# Exploring a minibinder interface with a MoaD/ThiS family protein

The target is a gammaproteobacterial member of the MoaD/ThiS family of small sulfur carriers.

Target sequence: MTRPEYSSDMTTQVIFSSELQRVTGVRETNVEAEDYRSLVSEITDRYKELMATDIMDMSVAINGEIITEPMLEKISPGSEVHFLYRIEGG

The binder is a 70-residue minibinder with two main helices, starting from: QSGLSKKERARVEIRRSYEGRLLGVRLLFQDALHSPNYRDPETIQEAYNKARKFRRFFLARARRILREAA

Modelled complex:
Amino acid sequence: MTRPEYSSDMTTQVIFSSELQRVTGVRETNVEAEDYRSLVSEITDRYKELMATDIMDMSVAINGEIITEPMLEKISPGSEVHFLYRIEGG
Amino acid sequence: QSGLSKKERARVEIRRSYEGRLLGVRLLFQDALHSPNYRDPETIQEAYNKARKFRRFFLARARRILREAA
């Protein structure tokens, strides 16, 4: 039994906030996750210097919509996920 | 009443999506200005281009929601 070898056209694009980019060294990456929790795990597994809390403290837009409570959010293949810096207080 | 109609659910969902997009646009520009490359005009241009894409995402979503509620 052979896994499909590529699904990059159907993966989800993750665009990092400026703060996360300083840690990852890249502007963006692709993930195969289909929900927010899996997406966070895939990112922290790939970028060992990131803690899950670093990611979950950022605002997240899924396909252009900020999702205020993303923990149970599903993410369709081929989606765009933006992590965005949020200035509290001010 | 004991449940929103399909029309009422569609209205609520569209409003939520619209407000989520407006907030997303605001945060795109905040993030661009927080970027270490903020002096490069391409940084703001990129945020503007993403904001236009967020608008397109919203319009597609709204059309789908209305279609499904018909």
């Amino acid at each position: 039994m052979t896994r499909p070898e590529y699904s990059s056209d159907m993966t989800t694009q993750v665009i990092f906030s400026s703060e996360l980019q300083r840690v990852t060294g890249v502007r963006e990456t692709n993930v195969e996750a289909e929900d927010y929790r899996s997406l966070v795990s895939e990112i922290t597994d790939r970028y060992k210097e990131l803690m899950a809390t670093d990611i979950m403290d950022m605002s997240v837009a899924i396909n252009g919509e900020i999702i205020t409570e993303p923990m149970l959010e599903k993410i369709s293949p081929g989606s765009e996920v933006h992590f965005l810096y949020r200035i509290e207080g001010g | 009443q004991s449940g929103l109609s399909k029309k009422e659910r569609a209205r609520v969902e569209i409003r939520r999506s619209y407000e989520g997009r407006l907030l997303g646009v605001r945060l795109l520009f905040q993030d661009a200005l927080h970027s270490p490359n903020y002096r490069d005009p391409e940084t703001i241009q990129e945020a503007y281009n993403k904001a236009r894409k967020f608008r397109r995402f919203f319009l597609a979503r709204a059309r789908r929601i209305l279609r499904e509620a018909a």

The target site centres on two stretches, A61 to I66 and E80 to Y85, with S17 to R22 and R27 alongside. Initially, binder helix 1 lays L23 and L27 against target I66, while D31 and H34 reach target S18 and Y85. On helix 2, F54 and F57 cover target N63, G64, E80 and H82, flanked by salt bridges.

Every structure and binding outcome here is computed, not measured. Each step modifies the reference, meaning the best design so far, and only improvements carry forward.

## Step 1: F57W

The predicted change in binding for F57W is a large decrease. Binder F57, on helix 2, rests against target N63 and E80. With the bulkier tryptophan, the binder cannot be placed reliably, so there are no new contacts to interpret.

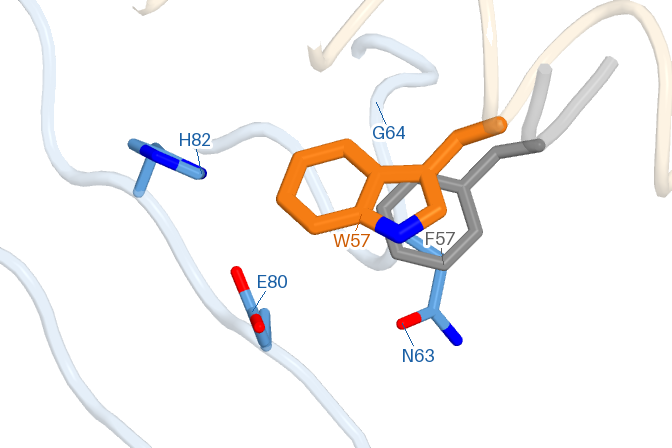
Binder F57W near target N63, G64, E80 and H82, with the old side chain gray, the new one orange and target residues blue. Only one of the repeated predictions is pictured each time, with dashes for its possible hydrogen bonds; some don't hold up in repeat predictions, and the text doesn't count them.

## Step 2: G24A

Following G24A, the binder is predicted to bind more strongly. Binder G24, on helix 1, only grazes target I66 and L84, whereas alanine sits against I66. The methyl group plausibly fills a small hydrophobic gap, and alanine also suits a helix better than glycine. Target Y85 gains a hydrogen bond from binder H34 and loses one from D31. This becomes the reference.

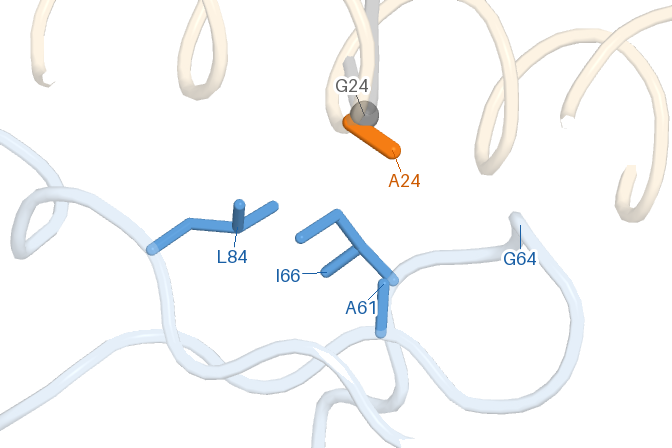
Binder G24A beside target A61, G64, I66 and L84.

## Step 3: F57W

The F57W variant, now with A24, probably binds worse, going by the prediction. The tryptophan keeps target N63 and E80 and adds G64. However, binder K53 stops packing against target E80, and binder Q30 and H34 each lose an interaction with target Y85. Those losses may outweigh the extra coverage.

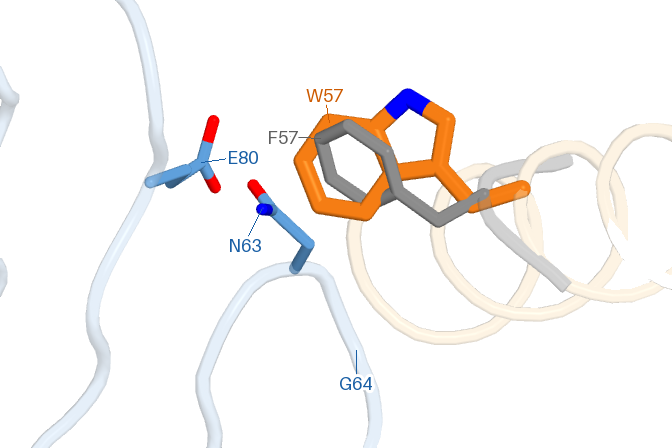
Binder F57W with target N63, G64 and E80.

## Step 4: K50R

For K50R, computed binding decreases. Binder K50, on helix 2, leans on target H82. Arginine keeps that contact, reaches target I15 and forms salt bridges with target E28 and E80. Meanwhile, binder Q30 and H34 let go of target Y85, suggesting that local gains come at the other helix's expense.

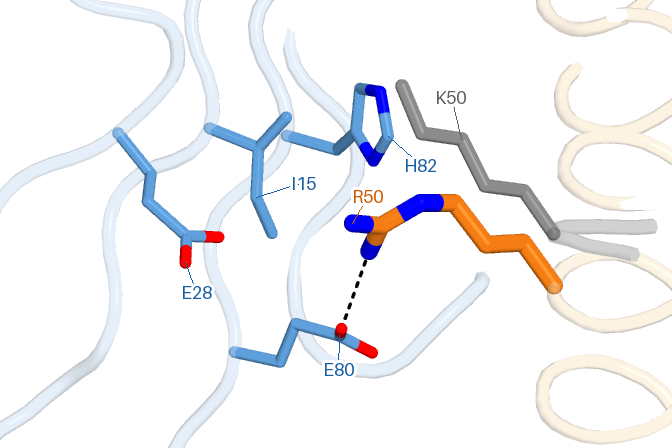
Binder K50R among target I15, E28, E80 and H82.

## Step 5: R61E

Following R61E, the binder is expected to bind far more weakly. Binder R61, on helix 2, forms a hydrogen bond to the target N63 backbone and a salt bridge with target E65. The variant has no dependable bound arrangement. Glutamate can supply neither interaction and probably repels E65.

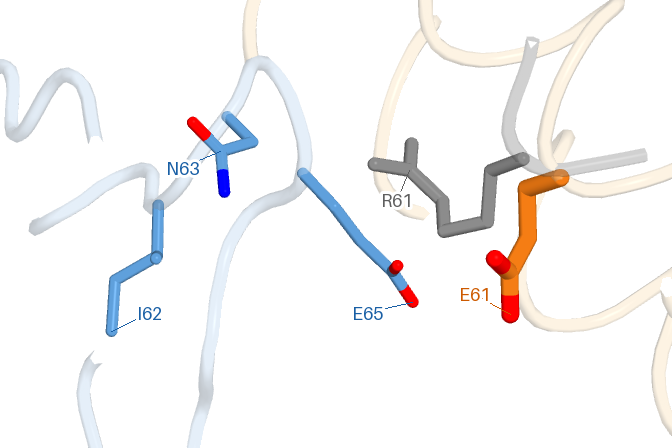
Binder R61E near target I62, N63 and E65.

## Step 6: S17R

The S17R variant is modelled as binding much worse. Binder S17, on helix 1, hydrogen-bonds to target E65, and arginine replaces that bond with packing and a salt bridge. That looks attractive, but binder K50 now lies near target R27, another positive charge. Repulsion may contribute, though the contacts hardly explain so large a drop.

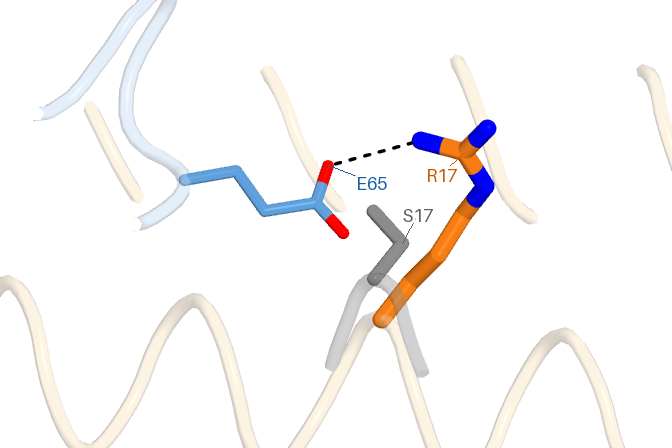
Binder S17R beside target E65.

## Step 7: E46F

The predicted change for E46F is essentially none. On helix 2, binder E46 trades its salt bridge with target R27 for aromatic packing against target I15 and R27. Binder K50 gains a salt bridge with target E80, while binder Q30 loses target Y85. These exchanges seem to cancel, and the reference keeps E46.

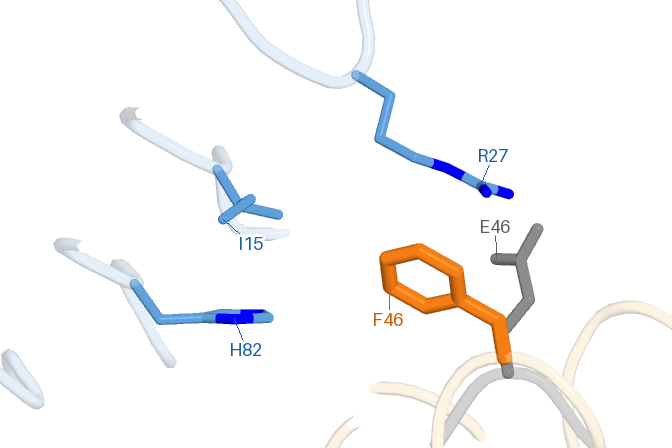
Binder E46F with target I15, R27 and H82.

## Step 8: F54A

Following F54A, predicted binding is far weaker. Binder F54 extends from helix 2 onto target G64 and H82, and without its ring no convincing complex emerges. Glycine leaves the target backbone exposed, a surface that a flat ring can cover and a methyl group probably cannot.

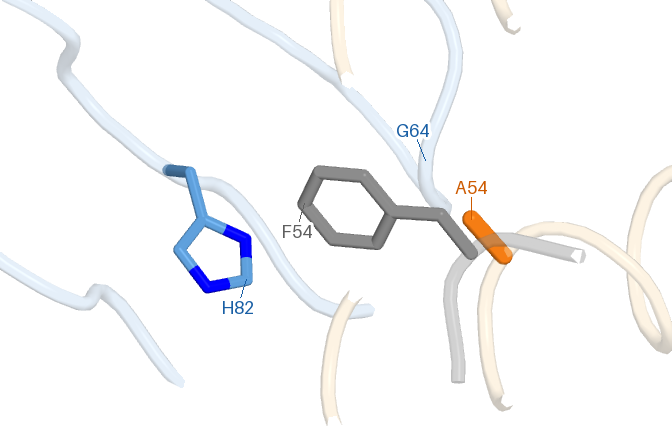
Binder F54A opposite target G64 and H82.

## Step 9: R21F

The R21F variant likely binds better, according to the prediction. Both side chains, on helix 1, only skim target G64 and E65, so the contacts do not explain the gain. Phenylalanine might support the binder's own packing at the interface edge. F21 joins A24 in the reference.

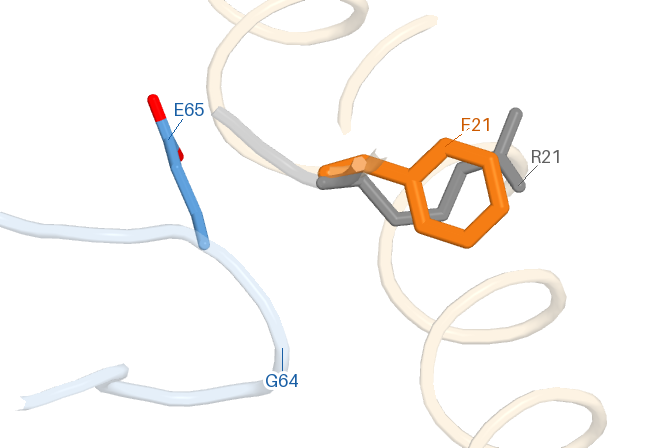
Binder R21F near target G64 and E65.

## Step 10: F21Y, S35Y and P36Y

For F21Y, S35Y and P36Y together, modelled binding decreases. Binder Y21 stays as peripheral as F21. In the binder's loop, Y35 settles against target S18, which serine merely brushes, while Y36 finds no stable partner. Binder L27 also loses target Y85. No single substitution can be blamed, and none is kept.

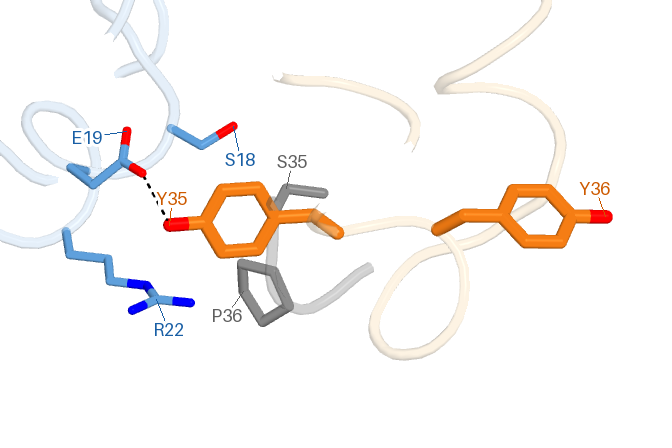
Binder S35Y and P36Y near target S18, E19 and R22.

## Step 11: F57W

Following F57W on the reference containing A24 and F21, the binder is predicted to bind more weakly. Tryptophan again adds target G64 to N63 and E80, this time with no losses elsewhere. The contacts leave the decline unexplained.

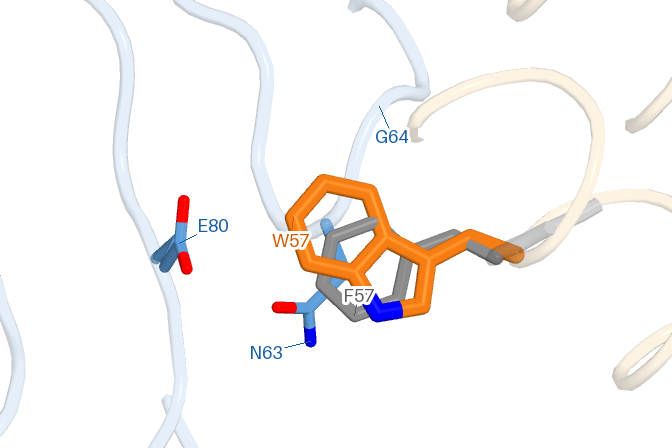
Binder F57W alongside target N63, G64 and E80.

## Step 12: P36E

The P36E variant is expected to bind about equally well. This binder loop position swaps a faint contact with target S18 for a faint one with target R22. Despite the opposite charges, no salt bridge appears. The reference stays unchanged.

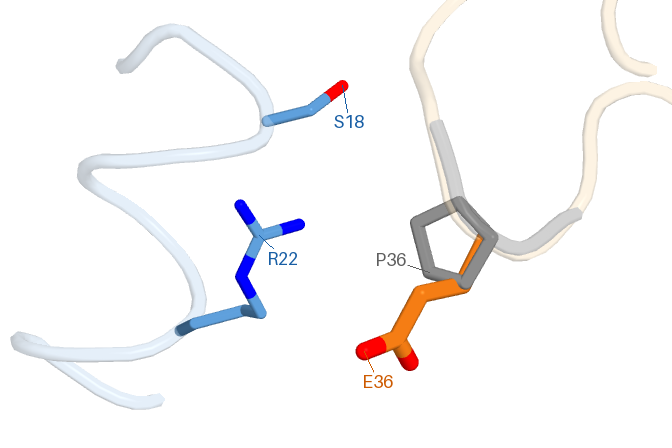
Binder P36E near target S18 and R22.

## Step 13: G20R, P36E and F57W

The computed change in binding for G20R, P36E and F57W together is an increase. Binder R20, on helix 1, retains glycine's backbone-to-backbone hydrogen bond with target I66 and adds packing against target E65. Binder E36 now rests on target R22, and W57 spans target N63, G64, E80 and H82. Binder S17 also picks up a hydrogen bond to target E65, while K53 loses its packing against target E80.

On the same reference, P36E alone is neutral and F57W alone is unfavorable. That points to G20R or to cooperation among the three, but G20R is not tested alone. All three enter the reference.

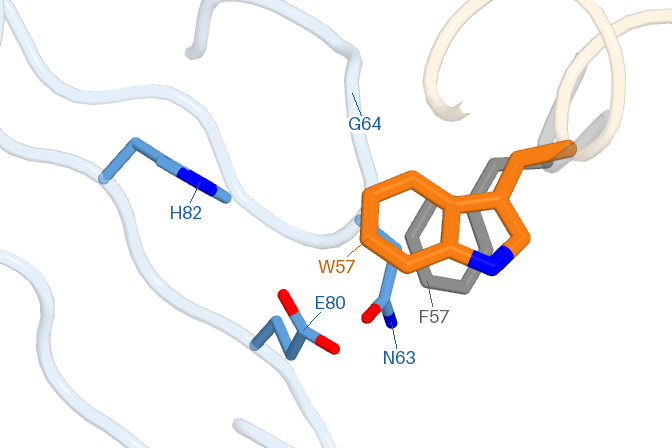
Binder F57W with target N63, G64, E80 and H82.

## Step 14: Q30S

Following Q30S, modelled binding is weaker. Binder Q30, on helix 1, lies against target Y85, which the shorter serine scarcely reaches. Binder H34 loses its hydrogen bond to that tyrosine, and L28 loses target L84. New hydrogen bonds from binder D31 apparently do not compensate.

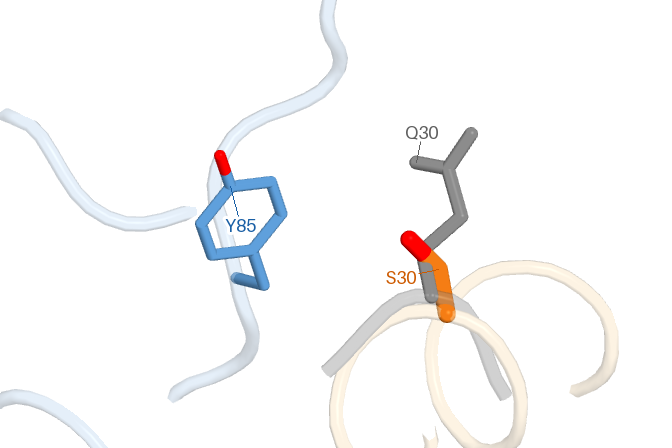
Binder Q30S beside target Y85.

## Step 15: F21N

The F21N variant is predicted to bind much worse. Binder F21 hardly meets target G64, whereas asparagine hydrogen-bonds to its backbone. Elsewhere, binder Q30 loses target Y85, and D31 loses a hydrogen bond to target S18 while gaining one to the Y85 backbone. Since phenylalanine outperforms both arginine and asparagine, hydrophobic bulk may matter more here than direct contact.

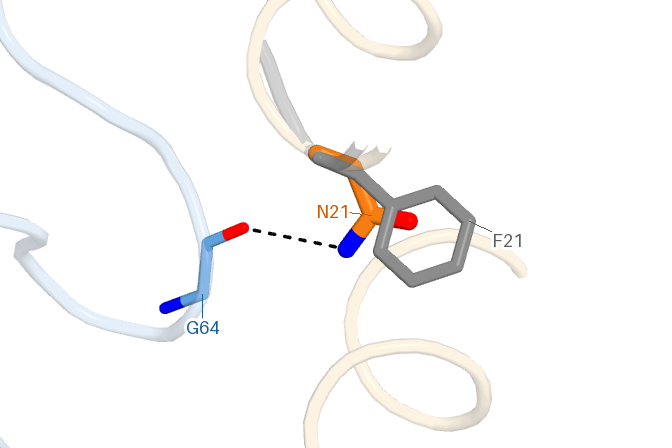
Binder F21N beside target G64.

## Step 16: F54W, R55P and W57A

For F54W, R55P and W57A, all on helix 2, predicted binding falls steeply. Binder W54 keeps target G64 and H82, but A57 gives up tryptophan's broad coverage and only grazes target N63. Binder position 55 has no consistent target contact either way, though proline tends to disrupt helices. Lost coverage and helix distortion are both plausible causes, and this step cannot separate them.

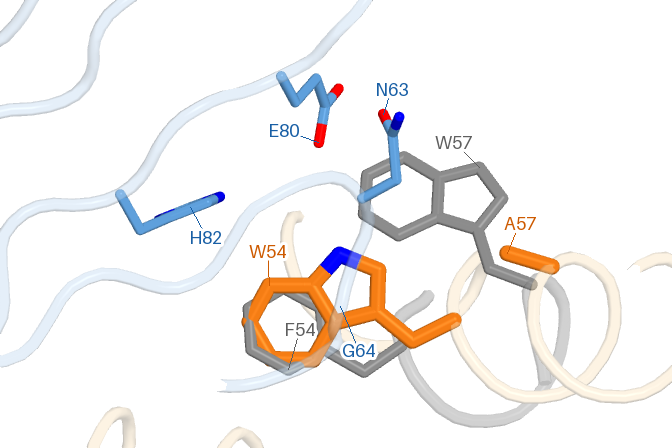
Binder F54W and W57A with target N63, G64, E80 and H82.

## Step 17: R20K, A24L and H34F

Following R20K, A24L and H34F, all on helix 1, the binder is expected to bind far more weakly. Binder K20 forms a salt bridge with target E65 but loses the backbone hydrogen bond to I66. Binder L24 extends beyond target I66 to A61, G64 and L84, while binder L27 leaves I66. Binder F34 still touches target Y85 but cannot keep histidine's hydrogen bond. Leucine may wedge the helix out of position, although no substitution is isolated.

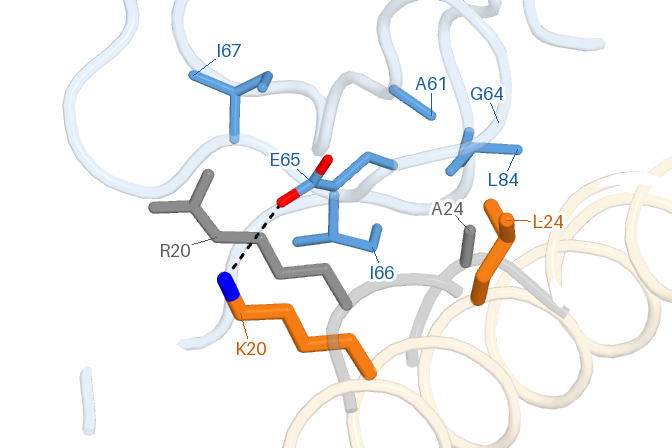
Binder A24L and R20K among target A61, G64, E65, I66, I67 and L84.

## What this target wants

The best design comes from step 13 and carries G20R, R21F, G24A, P36E and F57W. It is predicted to bind far better than the start, with a confidently modelled interface.

Final sequence: QSGLSKKERARVEIRRSYERFLLAVRLLFQDALHSENYRDPETIQEAYNKARKFRRWFLARARRILREAA

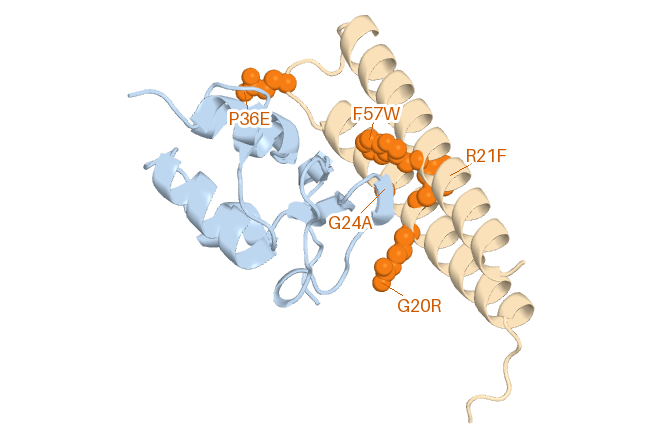
The final complex, with the target pale blue, the binder pale orange and side chains that differ from the start as orange spheres.

On helix 1, the predictions favor a hydrophobic face of L23, A24, L27 and L28 over target I66 and L84, with a backbone hydrogen bond from binder position 20 to I66. Alanine beats glycine at binder position 24, and phenylalanine is preferred at 21 despite little direct contact. Polar binder residues Q30, D31 and H34 gather around target Y85, and several poorer variants loosen that cluster.

On helix 2, they favor aromatic rings at 54 and 57 over target N63, G64, E80 and H82, although tryptophan at 57 appears in an improved design only alongside R20 and E36. Binder R61 and K53 supply positive charges for target E65 and E80. Binder position 46 accepts either glutamate or phenylalanine.

The predictions argue against removing the ring at binder position 54, reversing the charge at 61, shortening Q30, or putting arginine at 17 or 50. Extra salt bridges and hydrogen bonds often accompany weaker predicted binding, so judge each substitution by what happens across both helices.